Q: The target is a bacterial VWFA domain-containing protein: MRRLPVYILIDTSTSMRGEPIEAVKVGIMSLIESLNQDPYALETVCLSIITYNAKAEQIVPLTEVYKFHFPEIVAKGRSALGEALMMLTEKVSEEVHKNTPTAKGDWEPLLFILSDGGYSGPIAKPVAEFKKIPFAVVVACAAGEKSHIDVLKKITNDVIQISSIDSASIKSYFKWISSSISTASLKIENSGEYDMTIDTLPPLPNEIKVLRSNNN

The starting nanobody, numbered sequentially, is: QVQLQESGGGLVQAGGSLRLSCAASGNISDILNSGWYRQAPGKEREFVAGIPGNGFITYADSVKGRFTISRDNAKNTVYLQMNSLKPEDTAVYYCAVLARSRNSRREARLYWGQGTQVTVSS

Predicted complex (target, then binder):
């Protein structure tokens, strides 16, 4: 049975202290509860969580949803986005099963990012290495009205924004992640094919604004 | 070769009770998660209740306080006690089990029962 890998990359810098980081914890817990209630996600989905502040850390290795153990999460330090992308690239390369001559590997992974848009350190090389990984969907959520959206657009075309880093908006993003994963796992089950884009995911909740450029 | 057999469905008046049973048999190594799902005519299949091997029992909001899931490990059977039934509970109820078989101990698989009809008359 082919696995659906899902990576969640979360900014845990100082700007996330207080209400925002508590909302992230609640959002992750709600996400896991929802996935455990979805029979197709239970069978297929593997989830990993990588946090970044002054350092990047994989706090949950790629793990089947029914085995998930809730990790400790602390907001502190600066946002080393480049280090986060390098770790993500390394972990995807190690954990996602590639096709072999005799067996199909995992489905192309999904990536969801929550960032306040701030970053420190160089990003050019980390972005270049990240872009070599074939993700099915990469969604970057900019948290806050004055986020550095231009850096997220270097990572993916699919950038969305929550207007403030308040509890309701963050929780709404995690609920949308859950719905998106469930949609992907159901599509795999129903068709046996996997051609996912942001347009095939559920509608975004009202609290979230799409910043994706439209070509006319 | 894991087989699930549901029983205990039927017709009941609103406010009544039913107890569903789901017996798992076959070449089972271990059971990782068990649950009940339902599908009403014209609707998507939905979660009702789940009982993981070593996690917390969960219920859909629509059945909390009225339904109770339980299991008997000696019989490999999961139960759904349904009290205070409403016409909206009318559906085919499916048992689902996430298990590893003795033939594929590294691979967990989702197994479904055939379904049992529950009809709640007003």
């Amino acid at each position: 049975m082919r696995r659906l890998p899902v990576y969640i990359l979360i900014d845990t810098s100082t700007s996330m202290r207080g209400e925002p980081i508590e909302a992230v914890k609640v959002g992750i817990m709600s996400l896991i509860e929802s996935l455990n209630q979805d029979p197709y996600a239970l069978e297929t989905v593997c989830l990993s969580i990588i946090t970044y502040n002054a350092k990047a850390e994989q706090i949950v290795p790629l793990t089947e949803v029914y085995k998930f153990h809730f990790p400790e999460i602390v907001a502190k330090g600066r946002s080393a986005l480049g280090e986060a992308l390098m770790m993500l690239t390394e972990k995807v390369s190690e954990e996602v099963h590639k096709n072999t001559p005799t067996a199909k590997g995992d489905w192309e992974p999904l990536l969801f990012i929550l960032s306040d848009g701030g970053y420190s350190g160089p990003i050019a090389k980390p972005v270049a290495e990240f872009k070599k990984i074939p993700f099915a969907v990469v969604v970057a959520c900019a948290a806050g009205e004055k986020s550095h959206i231009d850096v997220l657009k270097k990572i993916t075309n699919d950038v969305i924004q929550i207007s403030s880093i308040d509890s309701a908006s963050i929780k709404s993003y995690f609920k949308w992640i859950s719905s998106s994963i469930s949609t992907a796992s159901l599509k795999i089950e129903n068709s046996g094919e996997y051609d996912m884009t942001i347009d095939t995911l559920p509608p975004l909740p009202n609290e979230i604004k799409v910043l994706r450029s439209n070509n006319n | 070769q894991v087989q699930l057999q549901e029983s205990g469905g039927g017709l009941v008046q609103a406010g009544g009770s039913l107890r569903l049973s789901c017996a798992a048999s076959g070449n089972i190594s271990d059971i990782l998660n068990s649950g009940w799902y339902r599908q009403a005519p014209g609707k998507e299949r939905e979660f009702v209740a789940g009982i993981p091997g070593n996690g917390f029992i969960t219920y859909a909001d629509s059945v909390k306080g009225r339904f109770t899931i339980s299991r008997d490990n000696a019989k490999n059977t999961v139960y759904l006690q349904m009290n205070s039934l409403k016409p909206e509970d009318t559906a085919v109820y499916y048992c689902a089990v996430l298990a590893r078989s003795r033939n594929s101990r590294r691979e967990a698989r989702l197994y479904w029962g055939q379904g049992t009809q529950v009809t709640v008359s007003s």

A: All structures and outcomes here are a model's predictions, unverified by measurement.

Q: The first step is Leu110Ile in the binder's CDR3. Leu110 rests against target Pro39 and Glu43, its backbone hydrogen-bonding to the latter. What does this do to affinity?

A: It raises predicted affinity and is kept. The contacts are unchanged, so isoleucine's shape may simply suit this helical patch better.

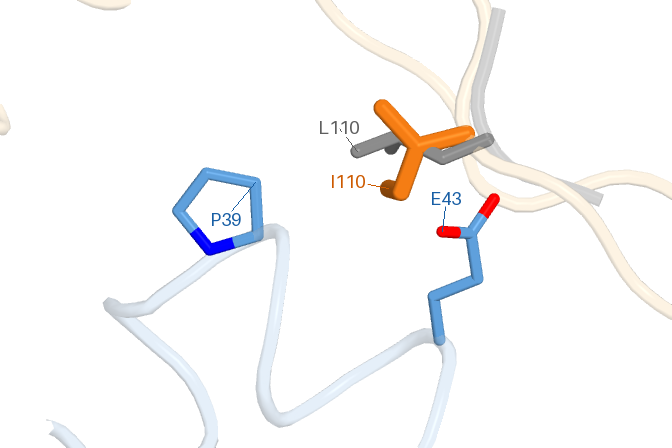
Leu110Ile beside target Pro39 and Glu43, with the old side chain gray, the new orange and target residues blue. The close-ups each come from a single predicted structure, whose polar contacts are dashed; the discussion ignores those that don't recur across predictions.

Q: Binder Pro52 in CDR2 has no stable contact, and Arg100 in CDR3 sits near the similarly charged target Lys67. Do Pro52Ile and Arg100Lys leave binding intact?

A: Yes, predicted binding improves, and both carry forward. Ile52 meets target Asn36, while Lys100 grazes target Tyr66. Added packing or reduced repulsion could be responsible.

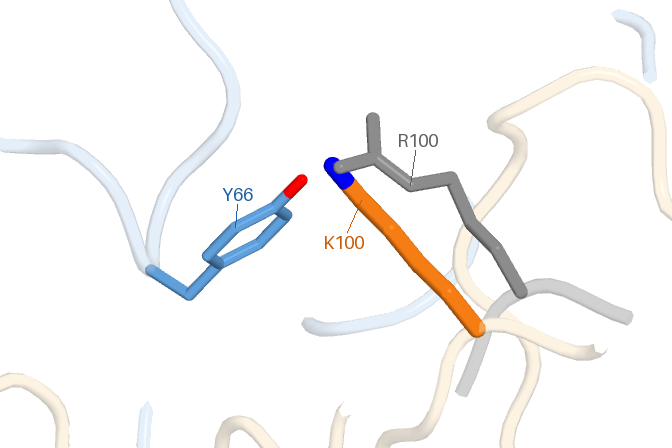
Arg100Lys with target Tyr66.

Q: Binder Ile52 contacts target Asn36, Leu98 in CDR3 lies against target Leu42 and Tyr66, and Arg109 brushes target Glu43. Do Ile52Leu, Leu98Ala and Arg109Ser compromise binding relative to the running best?

A: Yes, severely in the model, so they are dropped. No reliable pose emerges. Losing leucine's hydrophobic bulk at 98 is a plausible cause, though not isolated.

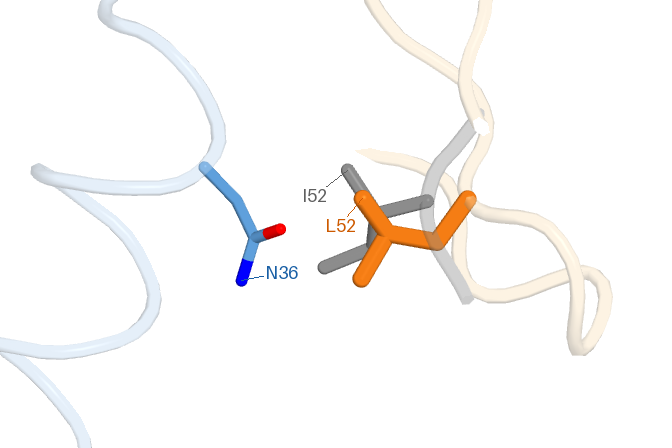
Ile52Leu overlaid on the earlier pose, with target Asn36.

Q: In CDR2, Phe56 skims target Glu33 and Thr58 presses against it, while Ile110 holds target Pro39 and Glu43. Which way, if any, would Phe56Tyr, Thr58Asp and Ile110Leu move binding?

A: Sharply downward in the prediction; none is kept. The binder cannot be placed confidently, but Asp58 might repel target Glu33.

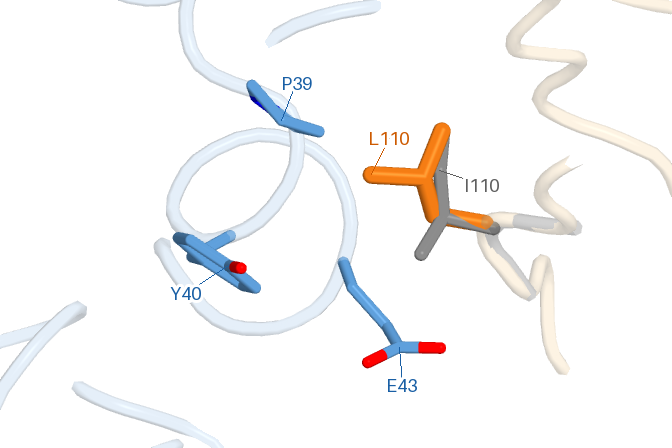
Ile110Leu overlaid on the earlier pose, with target Pro39, Tyr40 and Glu43.

Q: Asn103 in CDR3 makes no lasting contact. Is Asn103Ser affinity-enhancing, affinity-reducing or affinity-neutral?

A: Affinity-neutral as modelled, so asparagine stays. Serine finds no partner either, which probably explains it.

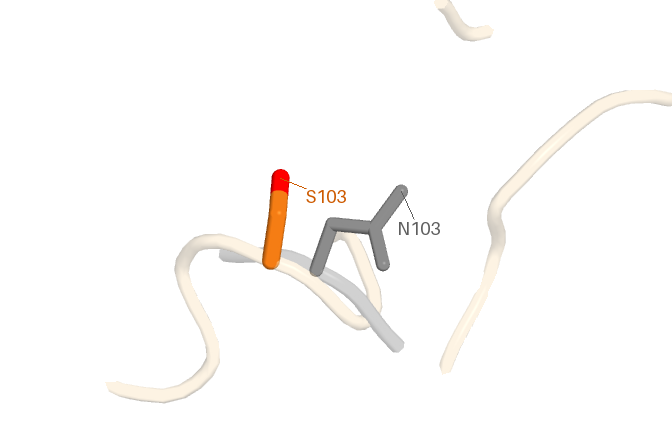
Asn103Ser, with no target residue close enough to draw.

Q: Leu32 in CDR1 contacts target Tyr66. In CDR3, Ser101 has no steady partner, and Glu107 touches target Met1 and hydrogen-bonds to its backbone. Should we expect improvement from Leu32Ile, Ser101Leu and Glu107Arg?

A: Yes, improvement is expected, and this becomes the running best. Ile32 keeps the same contact and Leu101 gains none. Arg107 forms a salt bridge with target Glu64, hydrogen-bonds to the target's Glu43 backbone and lies against target Arg3 despite their like charges. Binder Arg109 also gains a salt bridge to target Glu43. The new charge pairs likely help, though no substitution is tested alone.

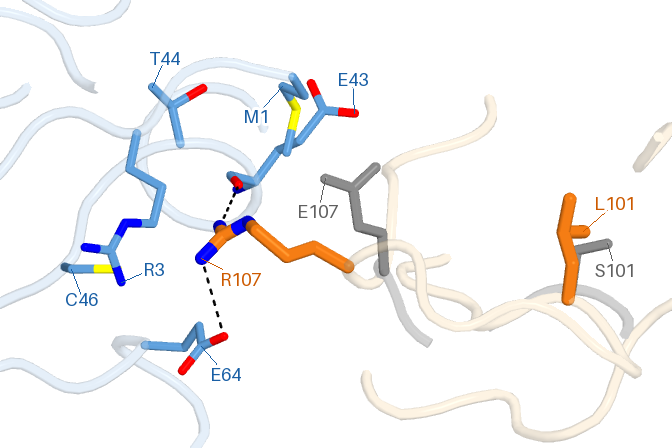
Glu107Arg and Ser101Leu, with target residues including Arg3, Glu43 and Glu64.

Q: What do Arg107Leu and Ile110Gln do to affinity, given that Arg107 bridges to target Glu64 and Ile110 covers target Pro39 and Glu43?

A: They greatly lower predicted affinity and are discarded. Leu107 touches target Met1 and Arg3 but loses the salt bridge and hydrogen bond. Gln110 retains isoleucine's contacts, while binder Asn33 loses a hydrogen bond to target Asn36. Both the missing charge and added polarity at 110 may cost.

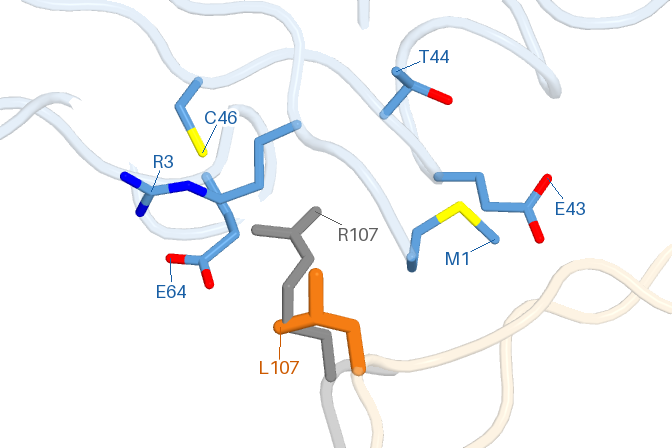
Arg107Leu, with target residues including Met1, Arg3 and Glu64.

Q: Asn33 in CDR1 bonds to target Asn36 and contacts target Leu42. Binder Gly53 has no stable contact, and Ala108 grazes target Glu43. Do Asn33Ala, Gly53Glu and Ala108Pro leave binding intact?

A: Yes, computed binding improves, and all are kept. Their contacts are light: Ala33 with target Leu42, Glu53 with target Tyr66, and Pro108 with target Glu43 and Tyr66. Binder Thr58 gains packing against target Gln37, and Leu98 against target Glu43, though Arg107 loses its hydrogen bond to the target backbone. Proline may stiffen CDR3, but the contacts offer no clear explanation.

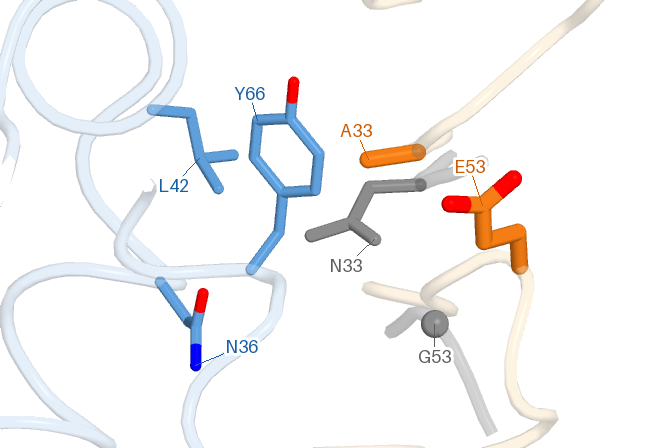
Asn33Ala and Gly53Glu with target Asn36, Leu42 and Tyr66.

Q: Binder Ile52 still rests on target Asn36. Does Ile52His compromise binding?

A: Yes, the predicted loss is large, so isoleucine stays. Histidine contacts target Asn36 and Gln37, and the pose shifts. Binder Tyr37 trades its hydrogen bond to the target's Gln37 backbone for bonds to target Asp38 and the Tyr40 backbone. Binder Ala33 reaches target Pro39, but Ile32 and Leu98 leave target Tyr66. The polar ring seems to fit only at the expense of that hydrophobic grip.

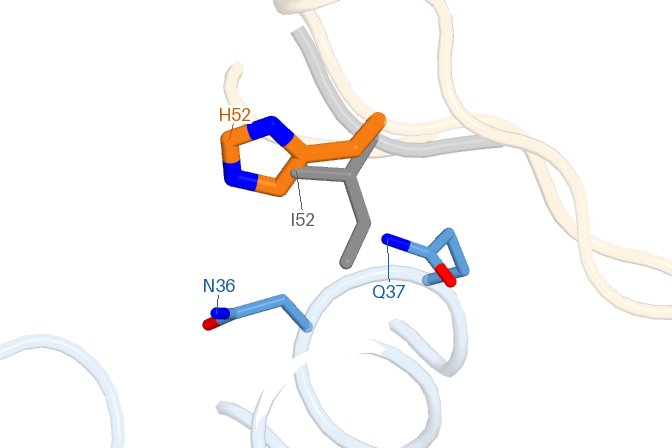
Ile52His with target Asn36 and Gln37, the old binder overlaid on the new pose.

Q: Binder Ala33 just reaches target Leu42, and Ile110 sits on target Pro39 and Glu43. In what direction, if any, would Ala33Phe and Ile110Asn move binding?

A: Downward, the model predicts, and neither is kept. Phe33 settles against target Leu42, and Asn110 hydrogen-bonds to target Glu43 and the Pro39 backbone. Those bonds may not repay stripping water from an amide, or phenylalanine may be too bulky.

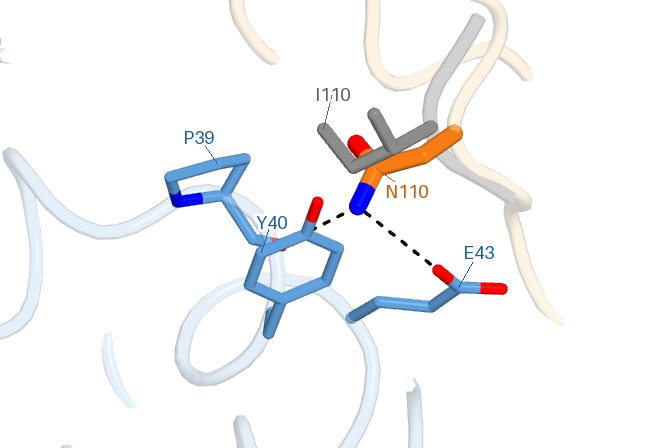
Ile110Asn with target Pro39, Tyr40 and Glu43.

Q: Binder Leu98 contacts target Leu42, Glu43 and Tyr66, Arg107 pairs with target Glu64, and Arg109 skims target Glu43. How would you categorise Leu98Ser, Arg107Tyr and Arg109Lys?

A: Strongly affinity-reducing in the prediction, so the running best stands. There is no trustworthy pose to inspect, but removing a hydrophobic anchor and a salt bridge together could explain it.

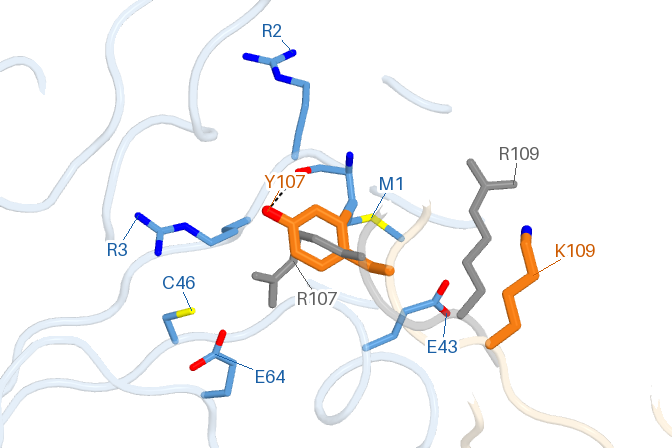
Arg107Tyr and Arg109Lys, with target residues including Arg3, Glu43 and Glu64.

Q: Binder Ile52 meets target Asn36, Thr58 meets target Gln37, and Ile110 meets target Pro39 and Glu43. Should Ile52Leu, Thr58Asn and Ile110Thr improve the binder?

A: No, expect a decline; they are set aside. Leu52 only brushes target Asn36 and Tyr66, while Asn58 contacts target Glu33 and Gln37. Thr110 exchanges packing for extra hydrogen bonds to the same partners, possibly a poor trade.

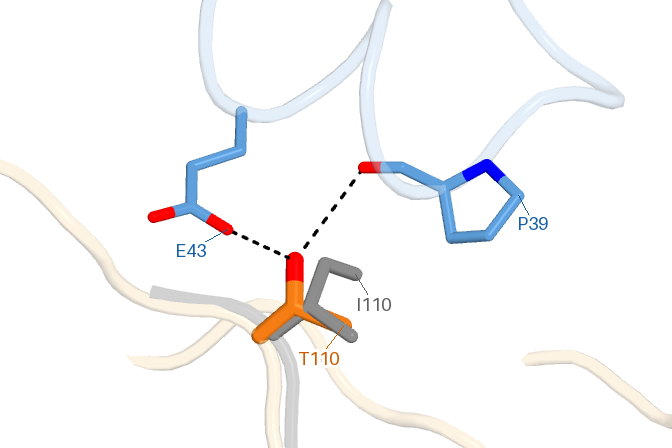
Ile110Thr with target Pro39 and Glu43.

Q: Binder Ile52 lies against target Asn36, while Phe56 now has no steady contact. What do Ile52Leu and Phe56Ile do to affinity?

A: Nothing meaningful; predicted affinity holds steady and the running best stays. Leu52 lightly touches target Asn36 and Tyr66, and Ile56 has no partner. Leucine appears tolerable at 52, suggesting that its companion substitutions drove the earlier declines.

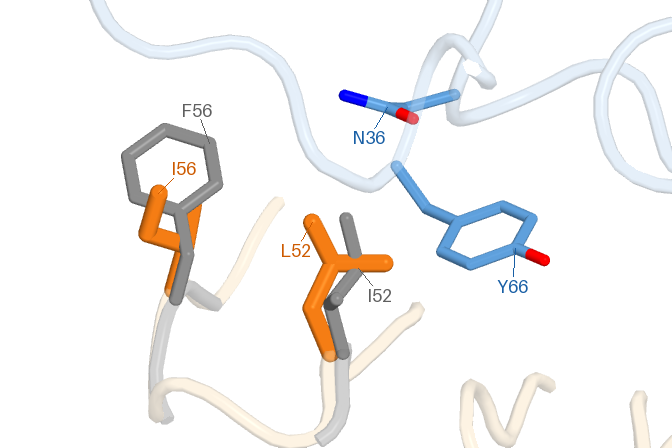
Ile52Leu and Phe56Ile with target Asn36 and Tyr66.

Q: Binder Ile32 contacts target Tyr66, Ala33 grazes target Leu42, and Ile110 covers target Pro39 and Glu43. Do Ile32Thr, Ala33Met and Ile110Leu leave binding intact?

A: Yes, essentially untouched as modelled, though they are not adopted. Thr32 keeps its contact, and Met33 packs against target Leu42. Binder Leu110 and Trp112 add target Tyr40, and Arg107 regains its bond to the target's Glu43 backbone. These gains may offset leucine's earlier disadvantage at 110.

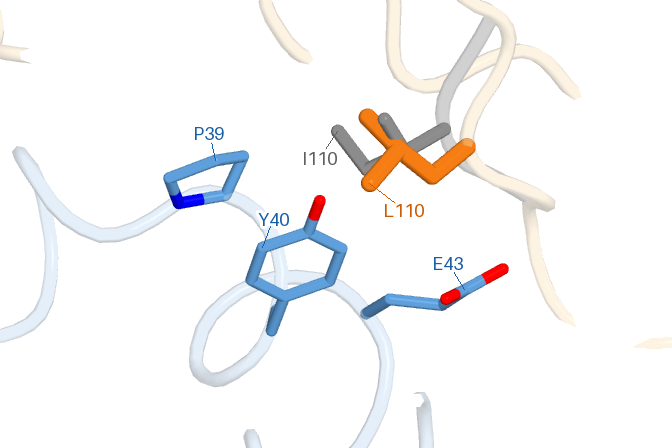
Ile110Leu with target Pro39, Tyr40 and Glu43.

Q: Binder Glu53 and Pro108 both skim target Tyr66, the proline also brushing target Glu43. Do Glu53Ile and Pro108Leu compromise binding?

A: Yes, predicted binding weakens, and both are dropped. Each new side chain presses on target Tyr66, but binder Leu98 loses that ring and Arg107 loses its salt bridge. The new packing may displace more valuable contacts.

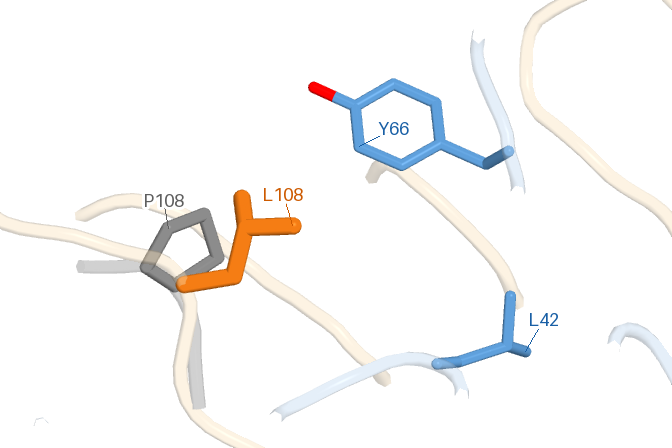
Pro108Leu with target Leu42 and Tyr66.

Q: Which design is best overall?

A: The one from the eighth step, combining Leu32Ile, Asn33Ala, Pro52Ile, Gly53Glu, Arg100Lys, Ser101Leu, Glu107Arg, Ala108Pro and Leu110Ile. It is predicted to bind far better than the start, with a confidently modelled interface.

Its sequence is: QVQLQESGGGLVQAGGSLRLSCAASGNISDIIASGWYRQAPGKEREFVAGIIENGFITYADSVKGRFTISRDNAKNTVYLQMNSLKPEDTAVYYCAVLAKLRNSRRRPRIYWGQGTQVTVSS

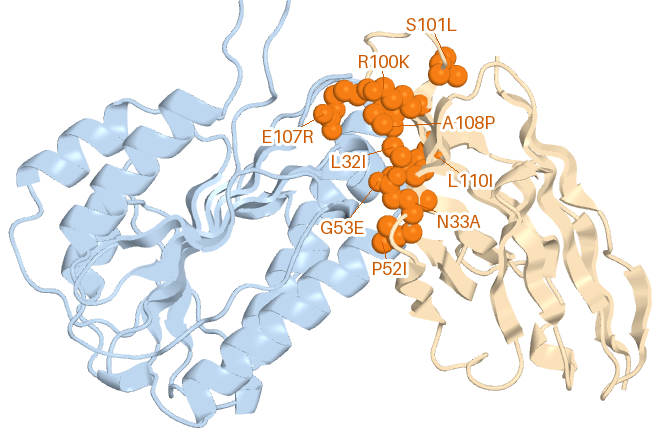
The final complex, target pale blue and binder pale orange, with side chains that differ from the start as orange spheres.

Q: What does this target want from a binder?

A: The predictions favor aliphatic side chains against its helices: binder Ile110 on target Pro39 and Glu43, Leu98 on target Leu42, Glu43 and Tyr66, Ile32 on that same tyrosine, and isoleucine or leucine at 52 beside target Asn36. They also favor arginine at 107, paired with target Glu64. Supporting these, binder Phe47 and Thr58 contact target Gln37, binder Tyr37 hydrogen-bonds to that residue's backbone, and the framework rings of Tyr37 and Trp112 cover target Pro39.

They disfavor histidine at 52. Less certainly, since these came in combinations, they disfavor small residues at 98, polar ones at 110, uncharged ones at 107, aspartate at 58, and extra hydrophobic bulk at 53 and 108.